Interviewer: How does an antibody grip a surface where acidic side chains sit right beside exposed aromatic and aliphatic ones? That is the problem at this mostly helical site on a HigA family antidote protein from Pseudomonadota.

The target sequence is: MHMHNPAHPGEILKDWLDDLDQTIAGFADRIDVSRTTMSKIINGHSRVTADVDLRLAAALGTTEGYWLRIQTQRDLWEAKQQARPNIQRLALAA

The starting antibody Fv is: VH: EVQLVESGGGLVQPGGSLRLSCAASGFSIDNTPMSWVRQAPGKGLEWVATIVGELGETYYLDSVKGRFTISRDSSKNTLYLQMNSLRAEDTAVYYCAPPIDPFEDYWGQGTLVTVSS VL: DIQMTQSPSSLSASVGDRVTITCKASQNISNMLAWYQQKPGKAPKTLIYLASILETGVPSRFSGSGSGTDFTLTISSLQPEDFATYFCLQIRKIKPTFGQGTKVEIK

In silico complex, binder last:
């Protein structure tokens, strides 16, 4: 997997809400998520959790896991931007 | 096994109407955004319409807005495209697919719509 | 709306050649791009999603790179079965848009 600067799912969600003429506050109310939590996700300061993914799937009709899979790719990329310890591959000994 | 089967294409006069169907099996069409995508002979792919969300919110290519209606019937697991006021430029193979969801890789085989005198 | 511009529109290459197809978005789409392969008379098939992730069953000679506005599909060693038209698709916005396609012909 060779991913460069993948989207935070909040960025994609914000673009979708704009296309759907939905305010952040109005959409947060629709999926029963606090406005603070929604704003943090939209701004990239909080992750989409499994719970949030399922709420988005219910409201937007996305496949369950859609937003979470985007989040996972972002998380892996961010971790790779940090120095990584040298970890020996386990066991190729018979 | 996931399957999408389009039907309802045919030859129609300009100004006429057709209704396309896309029967789905192996998944529920309510659980992913569903789209119609068309391809004119020898040309590229063009998105036409999407239905998304529990309430079935719809979006259209500007050139078909007001003439085409995307809908679905959950009890039949079937997507529809009602095409009215057809024009020669609407001639294409029409596919149903969920291209907005890249994690769901299934397309139908397409149904040909020909708009000609 | 986001416009996707592919280049080249067509190319001819020999078996074993490295083939590169590019796609440029009119605005930043991050990695929200897919590549499709379409063989004559068939529906499109996903090769790559999220710019760089190979779909299950896609040969490792296919690769994708890029983020933002500039994206590349590479076939490292062209095979006879790779004769097809290739499309990029952006899914950053709820209205997806396709590139116009690149037809790859085997010499």
């Amino acid at each position: 997997m060779h991913m460069h600067n993948p989207a935070h799912p909040g960025e994609i969600l914000k673009d979708w809400l704009d296309d759907l003429d939905q305010t952040i506050a109005g959409f947060a109310d629709r999926i029963d998520v606090s406005r603070t939590t929604m704003s943090k996700i939209i701004n990239g300061h909080s992750r989409v959790t499994a719970d949030v993914d399922l709420r988005l799937a219910a409201a937007l009709g996305t496949t369950e896991g859609y937003w979470l899979r985007i989040q996972t790719q972002r998380d892996l990329w961010e971790a790779k931007q940090q120095a990584r310890p040298n970890i020996q591959r386990l066991a190729l000994a018979a | 096994e996931v399957q999408l089967v389009e039907s309802g294409g045919g030859l129609v006069q300009p100004g006429g109407s057709l209704r396309l169907s896309c029967a789905a099996s192996g998944f529920s069409i309510d659980n992913t955004p569903m789209s119609w995508v068309r391809q004119a002979p020898g040309k590229g792919l063009e998105w036409v319409a999407t239905i998304v969300g529990e309430l079935g919110e719809t979006y259209y290519l500007d050139s078909v807005k007001g003439r085409f209606t995307i809908s679905r019937d959950s009890s039949k697991n079937t997507l529809y495209l009602q095409m009215n006021s057809l024009r020669a430029e609407d001639t294409a193979v029409y596919y149903c697919a969920p291209p907005i969801d890249p994690f769901e890789d299934y397309w139908g085989q397409g149904t040909l719509v020909t708009v000609s005198s | 709306d986001i416009q996707m511009t592919q280049s080249p529109s067509s190319l001819s290459a020999s078996v074993g050649d490295r083939v590169t197809i590019t796609c440029k978005a009119s605005q930043n789409i991050s990695n929200m791009l897919a590549w499709y392969q379409q063989k004559p008379g068939k529906a499109p098939k996903t090769l790559i999603y999220l710019a760089s992730i190979l779909e299950t069953g896609v040969p490792s000679r296919f690769s994708g790179s890029g983020s933002g506005t500039d994206f590349t599909l590479t076939i490292s060693s062209l095979q006879p079965e790779d004769f097809a038209t290739y499309f990029c698709l952006q899914i950053r916005k709820i209205k997806p848009t396709f590139g116009q396609g690149t037809k790859v012909e085997i010499k």

Designer: The structures and effects I describe are computed predictions, plausible but unconfirmed by measurement. Numbering is sequential along each chain, with no antibody scheme. Each variant is built on the template, the best design so far.

Interviewer: What does light-chain R92E do in CDR-L3?

Designer: Predicted binding is greatly reduced. The arginine forms salt bridges with target E11 and D15 and rests against I12. Glutamate loses these contacts and brings a negative charge close to D15, so attraction probably turns into repulsion. The template keeps arginine.

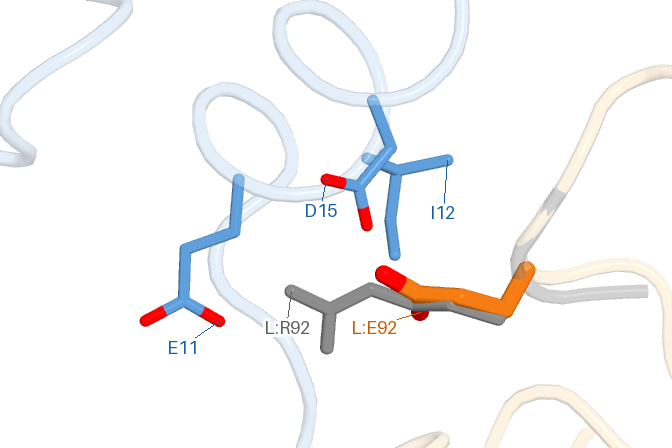
Light-chain R92E, with the old side chain gray, the new one orange, and target E11, I12 and D15 blue. The close-ups each come from a single predicted structure, whose polar contacts are dashed; some don't hold up in repeat predictions, and the text doesn't count them.

Interviewer: And heavy-chain L55F, in CDR-H2?

Designer: It is predicted to be neutral. Leucine and phenylalanine both lie against target R30, and the ring finds no additional partner. Leucine stays.

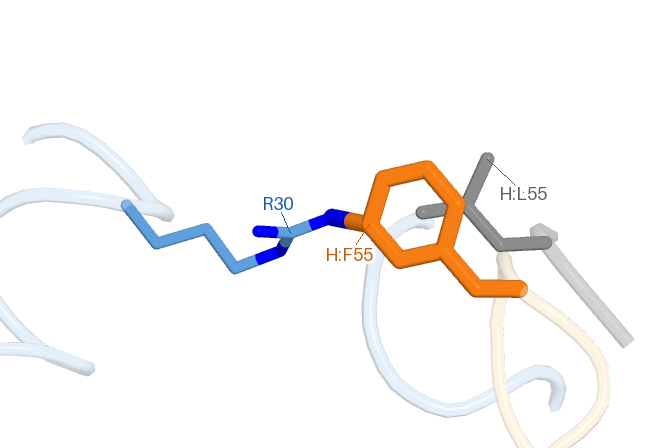
Heavy-chain L55F beside target R30.

Interviewer: What about heavy-chain F103Y/light-chain K93R, one in each CDR3?

Designer: Predicted binding is unchanged, so neither is kept. Either ring sits against target Y66 and R69, while either basic side chain touches target D15 and pairs with D19. Both mutations preserve the existing chemistry.

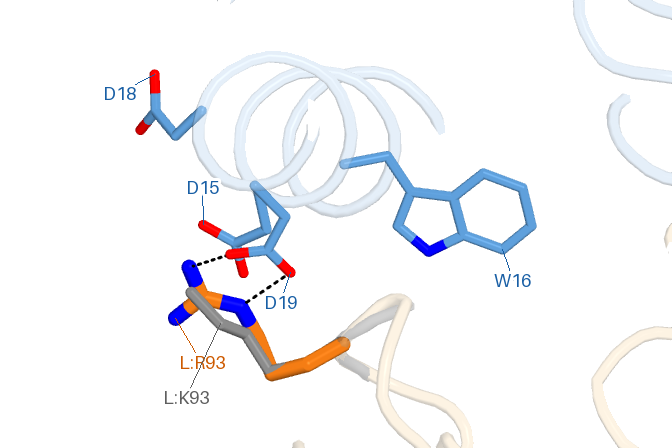
Light-chain K93R with target D15, W16, D18 and D19.

Interviewer: How does heavy-chain T32L fare in CDR-H1?

Designer: Computed binding holds level, and threonine remains. This position hydrogen-bonds to target G61 backbone to backbone, an interaction that leucine can make too.

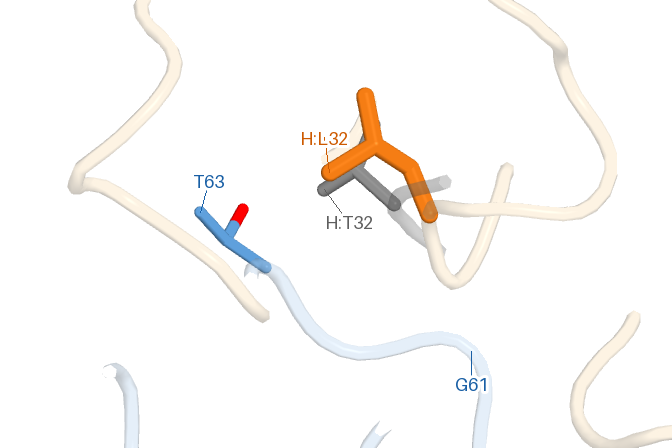
Heavy-chain T32L near target G61 and T63.

Interviewer: What follows from light-chain N31V, in CDR-L1?

Designer: Computed binding goes down. Asparagine contacts target P6 and hydrogen-bonds to the backbone of A7. Valine has no polar side-chain group and touches target M3 instead. Three heavy-chain backbone hydrogen bonds also disappear, suggesting that the asparagine helps seat the antibody. It stays.

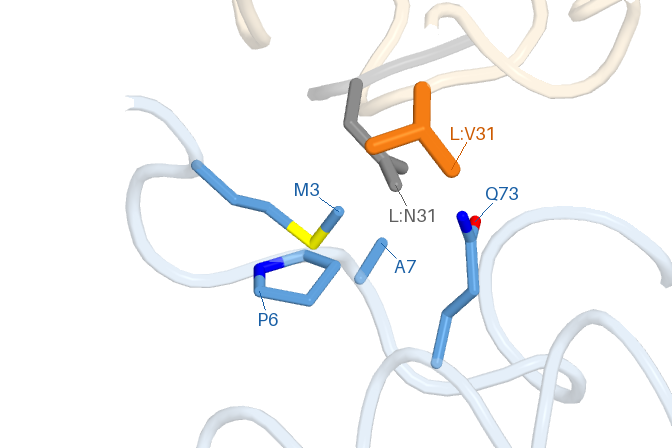
Light-chain N31V among target M3, P6, A7 and Q73.

Interviewer: And heavy-chain G53S/light-chain I91K?

Designer: The pair is computed to be unfavorable and is dropped. In CDR-H2, glycine shares a backbone hydrogen bond with target L60, whereas serine holds no lasting contact. In CDR-L3, isoleucine and lysine each only graze target W16. The loop may need glycine's flexibility, or the new charge may be poorly accommodated; this variant cannot separate the two.

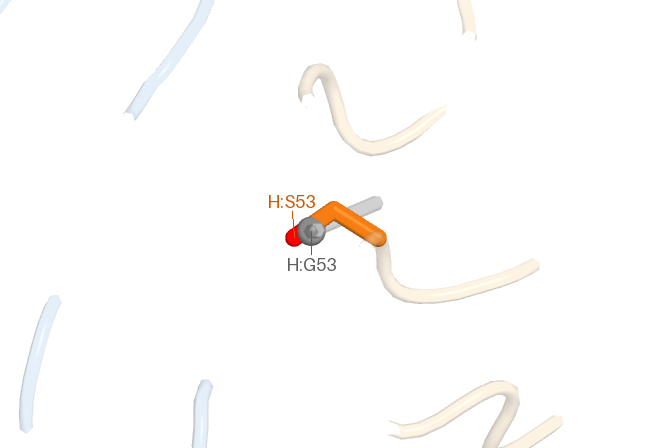
Heavy-chain G53S, with the old binder overlaid on the new pose and no target residue near enough to draw.

Interviewer: What happens with light-chain S30Y/K93R?

Designer: Predicted binding is improved, and this becomes the template. In CDR-L1, serine touches only target A7, while tyrosine spreads across P6, A7, E11 and I12. The new arginine forms salt bridges with both target D15 and D19, where lysine pairs only with D19. Broader packing and the extra charge pair may both contribute, despite the loss of two heavy-chain backbone hydrogen bonds and the bridge from light-chain R92 to target E11.

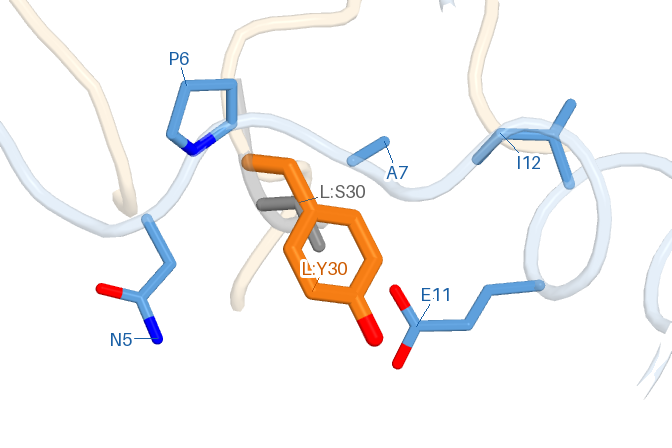
Light-chain S30Y with target N5, P6, A7, E11 and I12.

Interviewer: What about heavy-chain N31G/E57D?

Designer: They are predicted to be neutral together, and the template stands. In CDR-H1, asparagine and glycine each merely skim the target. In CDR-H2, glutamate brushes target L20 and Q22, and the shorter aspartate makes no stable contact. There seems little to lose at either position.

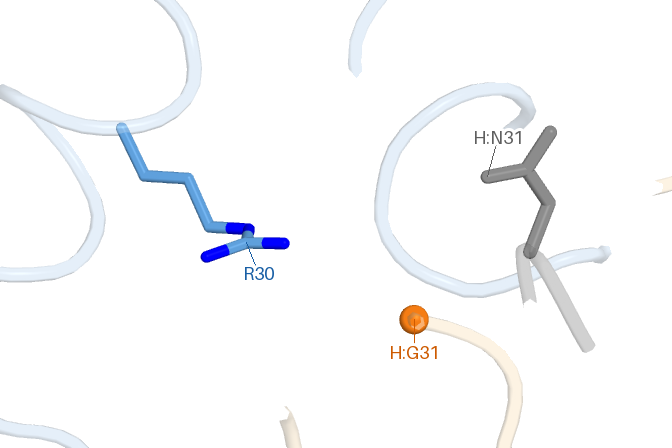
Heavy-chain N31G and target R30, with the old binder overlaid on the new pose.

Interviewer: How does light-chain Y30F/R93S come out?

Designer: It is predicted to be deleterious and is set aside. Phenylalanine retains the tyrosine's packing partners, but serine gives up the salt bridges to target D15 and D19. That points toward the lost arginine, although the missing tyrosine hydroxyl could also matter.

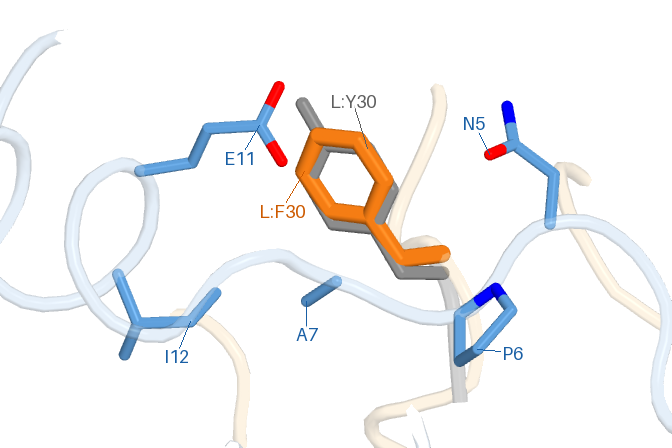
Light-chain Y30F with target N5, P6, A7, E11 and I12.

Interviewer: And heavy-chain E57L/F103G?

Designer: Predicted binding stays about the same, so neither carries forward. Leucine settles against target L20 and Q22, while heavy-chain Y59 loses its packing on L20. Glycine forfeits the ring's packing against target Y66 and R69. Either gains offset losses, or the ring matters less than its contacts suggest.

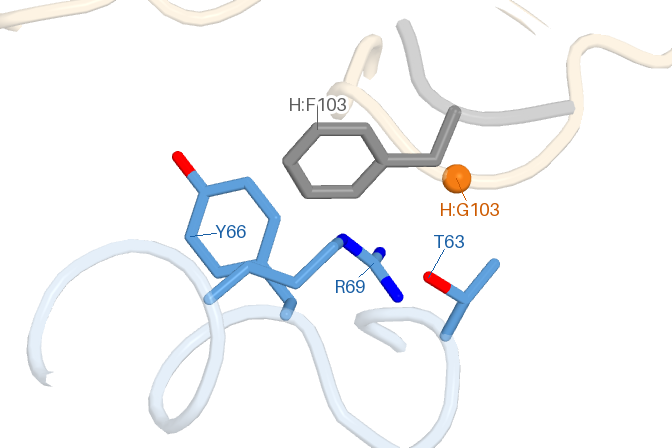
Heavy-chain F103G beside target T63, Y66 and R69.

Interviewer: What does light-chain R93Q do?

Designer: Predicted binding is reduced. Glutamine is long and polar but uncharged, and the salt bridges to target D15 and D19 give way to a faint contact with D19. Some heavy-chain contacts vanish too. Polarity alone apparently cannot replace the arginine, which stays.

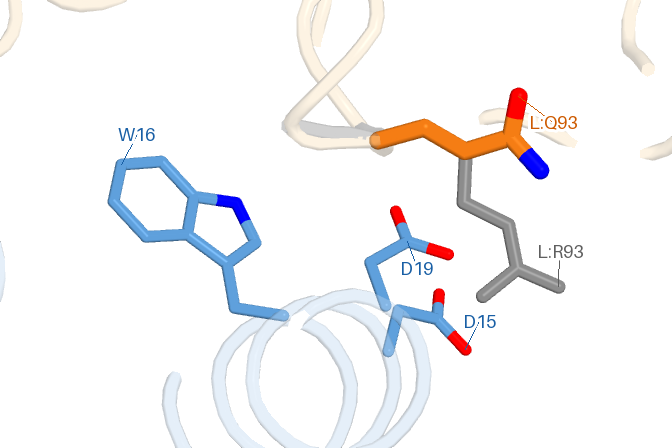
Light-chain R93Q with target D15, W16 and D19.

Interviewer: What about light-chain L50M/R92N?

Designer: Computed binding goes down, and both are discarded. In CDR-L2, leucine contacts target R69 and I70, while methionine shifts to I70 and Q73. Asparagine keeps the backbone hydrogen bond to target W16 but replaces the D15 salt bridge with a hydrogen bond. A cost from losing positive charge would agree with light-chain R92E, though methionine may share responsibility.

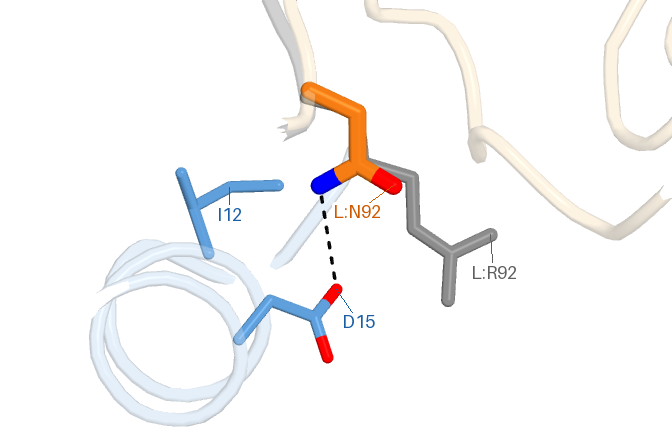
Light-chain R92N near target I12 and D15.

Interviewer: And light-chain R93K?

Designer: This reversal is computed to be unfavorable, so arginine remains. Lysine keeps the salt bridge to target D15 but loses D19. Arginine's broad guanidinium group seems better able to span both aspartates. That also fits the earlier neutral variant containing light-chain K93R, where arginine bridges only one.

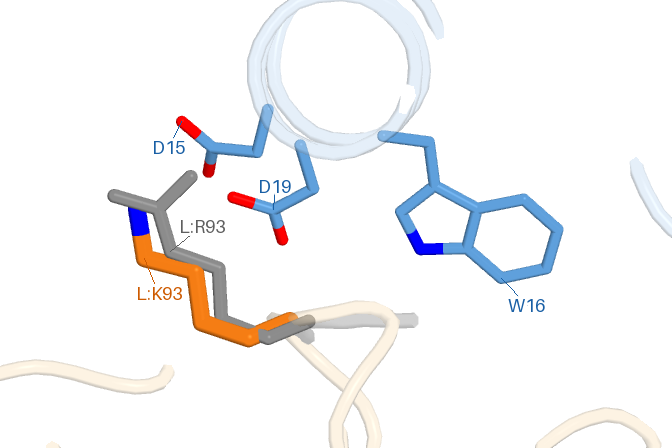
Light-chain R93K with target D15, W16 and D19.

Interviewer: How does light-chain L50I/I94S fare?

Designer: Predicted binding is reduced, and the template holds. The CDR-L2 mutation preserves contact with target R69 and I70. In CDR-L3, isoleucine covers target W16, D19 and L20, whereas serine packs only against W16 and adds a hydrogen bond to D19. Heavy-chain I100 also loses its hold on target W16 and Y66. Lost hydrophobic packing is the likely cost, though neither mutation is tested alone.

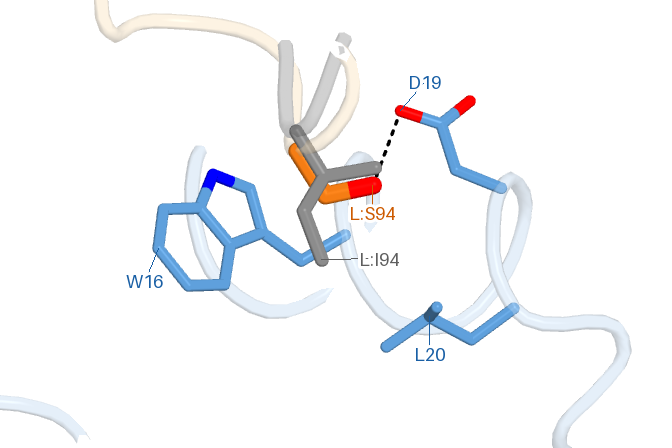
Light-chain I94S with target W16, D19 and L20.

Interviewer: What happens with heavy-chain E57Y/light-chain I94L?

Designer: The combination is predicted to be neutral and is not adopted. Leucine reproduces the isoleucine's contacts. Tyrosine lies against target L20 and hydrogen-bonds to Q22, both of which glutamate hardly reaches. Losses elsewhere, including heavy-chain V52 against target L20, may cancel that gain.

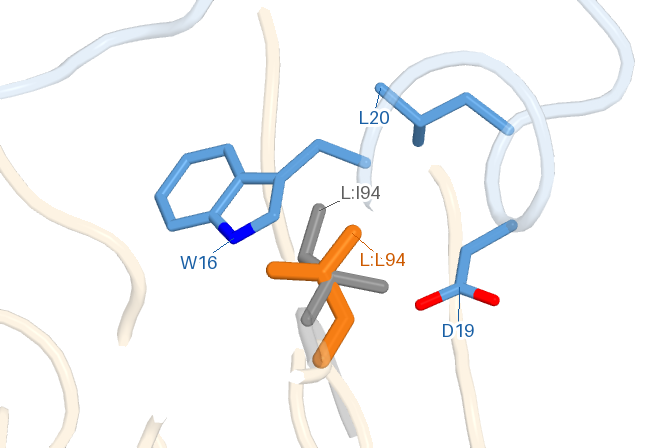
Light-chain I94L beside target W16, D19 and L20.

Interviewer: And heavy-chain N31K/light-chain I94L?

Designer: Predicted binding is unchanged, as is the template. Lysine stays on the fringe like asparagine, just brushing target L60 and G61. Leucine again covers target W16, D19 and L20, so this patch appears to accept either branched hydrophobic side chain.

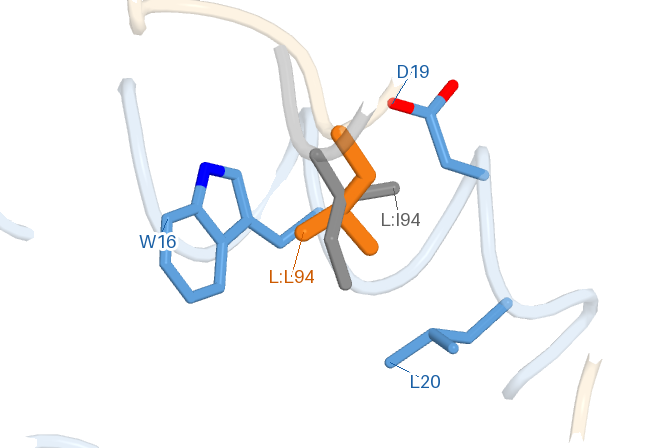
Light-chain I94L in this variant, with target W16, D19 and L20.

Interviewer: What about heavy-chain F103Y/light-chain Y30D?

Designer: This variant is predicted to be deleterious and is left behind. The heavy-chain tyrosine adds contact with target T63 and a hydrogen bond to R69. The aspartate, however, retains packing only with target A7 and puts a negative charge near E11. Light-chain R93 also loses its bridge to target D15. Since heavy-chain F103Y appears earlier in a neutral pair, aspartate is the likelier cause.

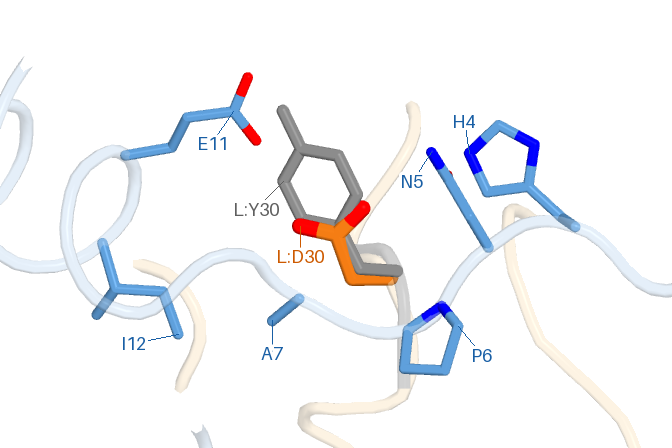
Light-chain Y30D among target H4, N5, P6, A7, E11 and I12.

Interviewer: What does heavy-chain P33L do in CDR-H1?

Designer: Computed binding goes up, making this the template. Proline rests against target G61. Leucine keeps that contact, reaches target W16 and forms a backbone hydrogen bond with G61. Unlike proline, it has a backbone NH to donate, so the benefit may come from both backbone and side chain. Heavy-chain V52 and G53 also engage target L60, although heavy-chain E54 loses a salt bridge to target R30.

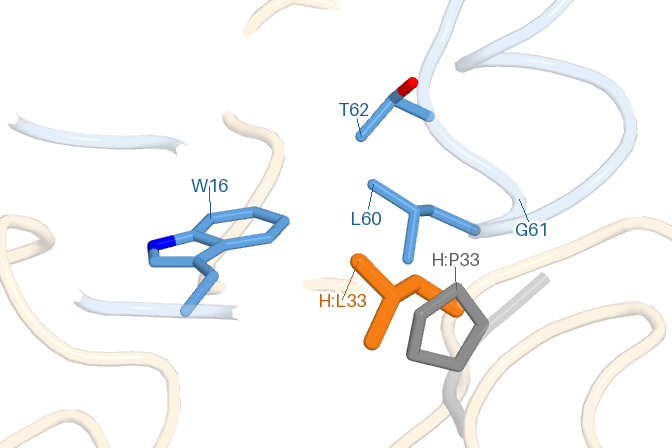
Heavy-chain P33L with target W16, L60, G61 and T62.

Interviewer: Which design is best overall?

Designer: The one carrying heavy-chain P33L and light-chain S30Y/K93R. Its predicted binding is greatly improved over the start, and its interface is modelled with confidence.

Its sequence is: VH: EVQLVESGGGLVQPGGSLRLSCAASGFSIDNTLMSWVRQAPGKGLEWVATIVGELGETYYLDSVKGRFTISRDSSKNTLYLQMNSLRAEDTAVYYCAPPIDPFEDYWGQGTLVTVSS VL: DIQMTQSPSSLSASVGDRVTITCKASQNIYNMLAWYQQKPGKAPKTLIYLASILETGVPSRFSGSGSGTDFTLTISSLQPEDFATYFCLQIRRIKPTFGQGTKVEIK

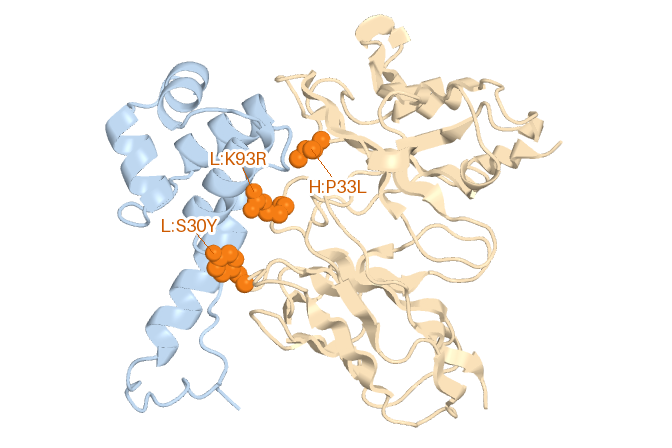
The final complex, with the target pale blue, the binder pale orange and side chains that differ from the start as orange spheres.

Interviewer: So what does this target want from a binder?

Designer: The predictions favor positive charge facing its acidic helix: arginine at light-chain 92 for target D15, and at light-chain 93 to span D15 and D19. They favor a broad ring at light-chain 30, with tyrosine the supported choice, and asparagine at light-chain 31 to hydrogen-bond to the target backbone.

Around target W16 and L20, they favor hydrophobic side chains, namely leucine at heavy-chain 33 and isoleucine or leucine at light-chain 94, alongside backbone hydrogen bonds to target L60 and G61. Heavy-chain 31, 32, 55, 57 and 103 appear more tolerant, though mostly on evidence from paired mutations.

They argue against acidic residues near target E11 and D15, uncharged replacements for the two light-chain arginines, and trading hydrophobic coverage for a small polar side chain.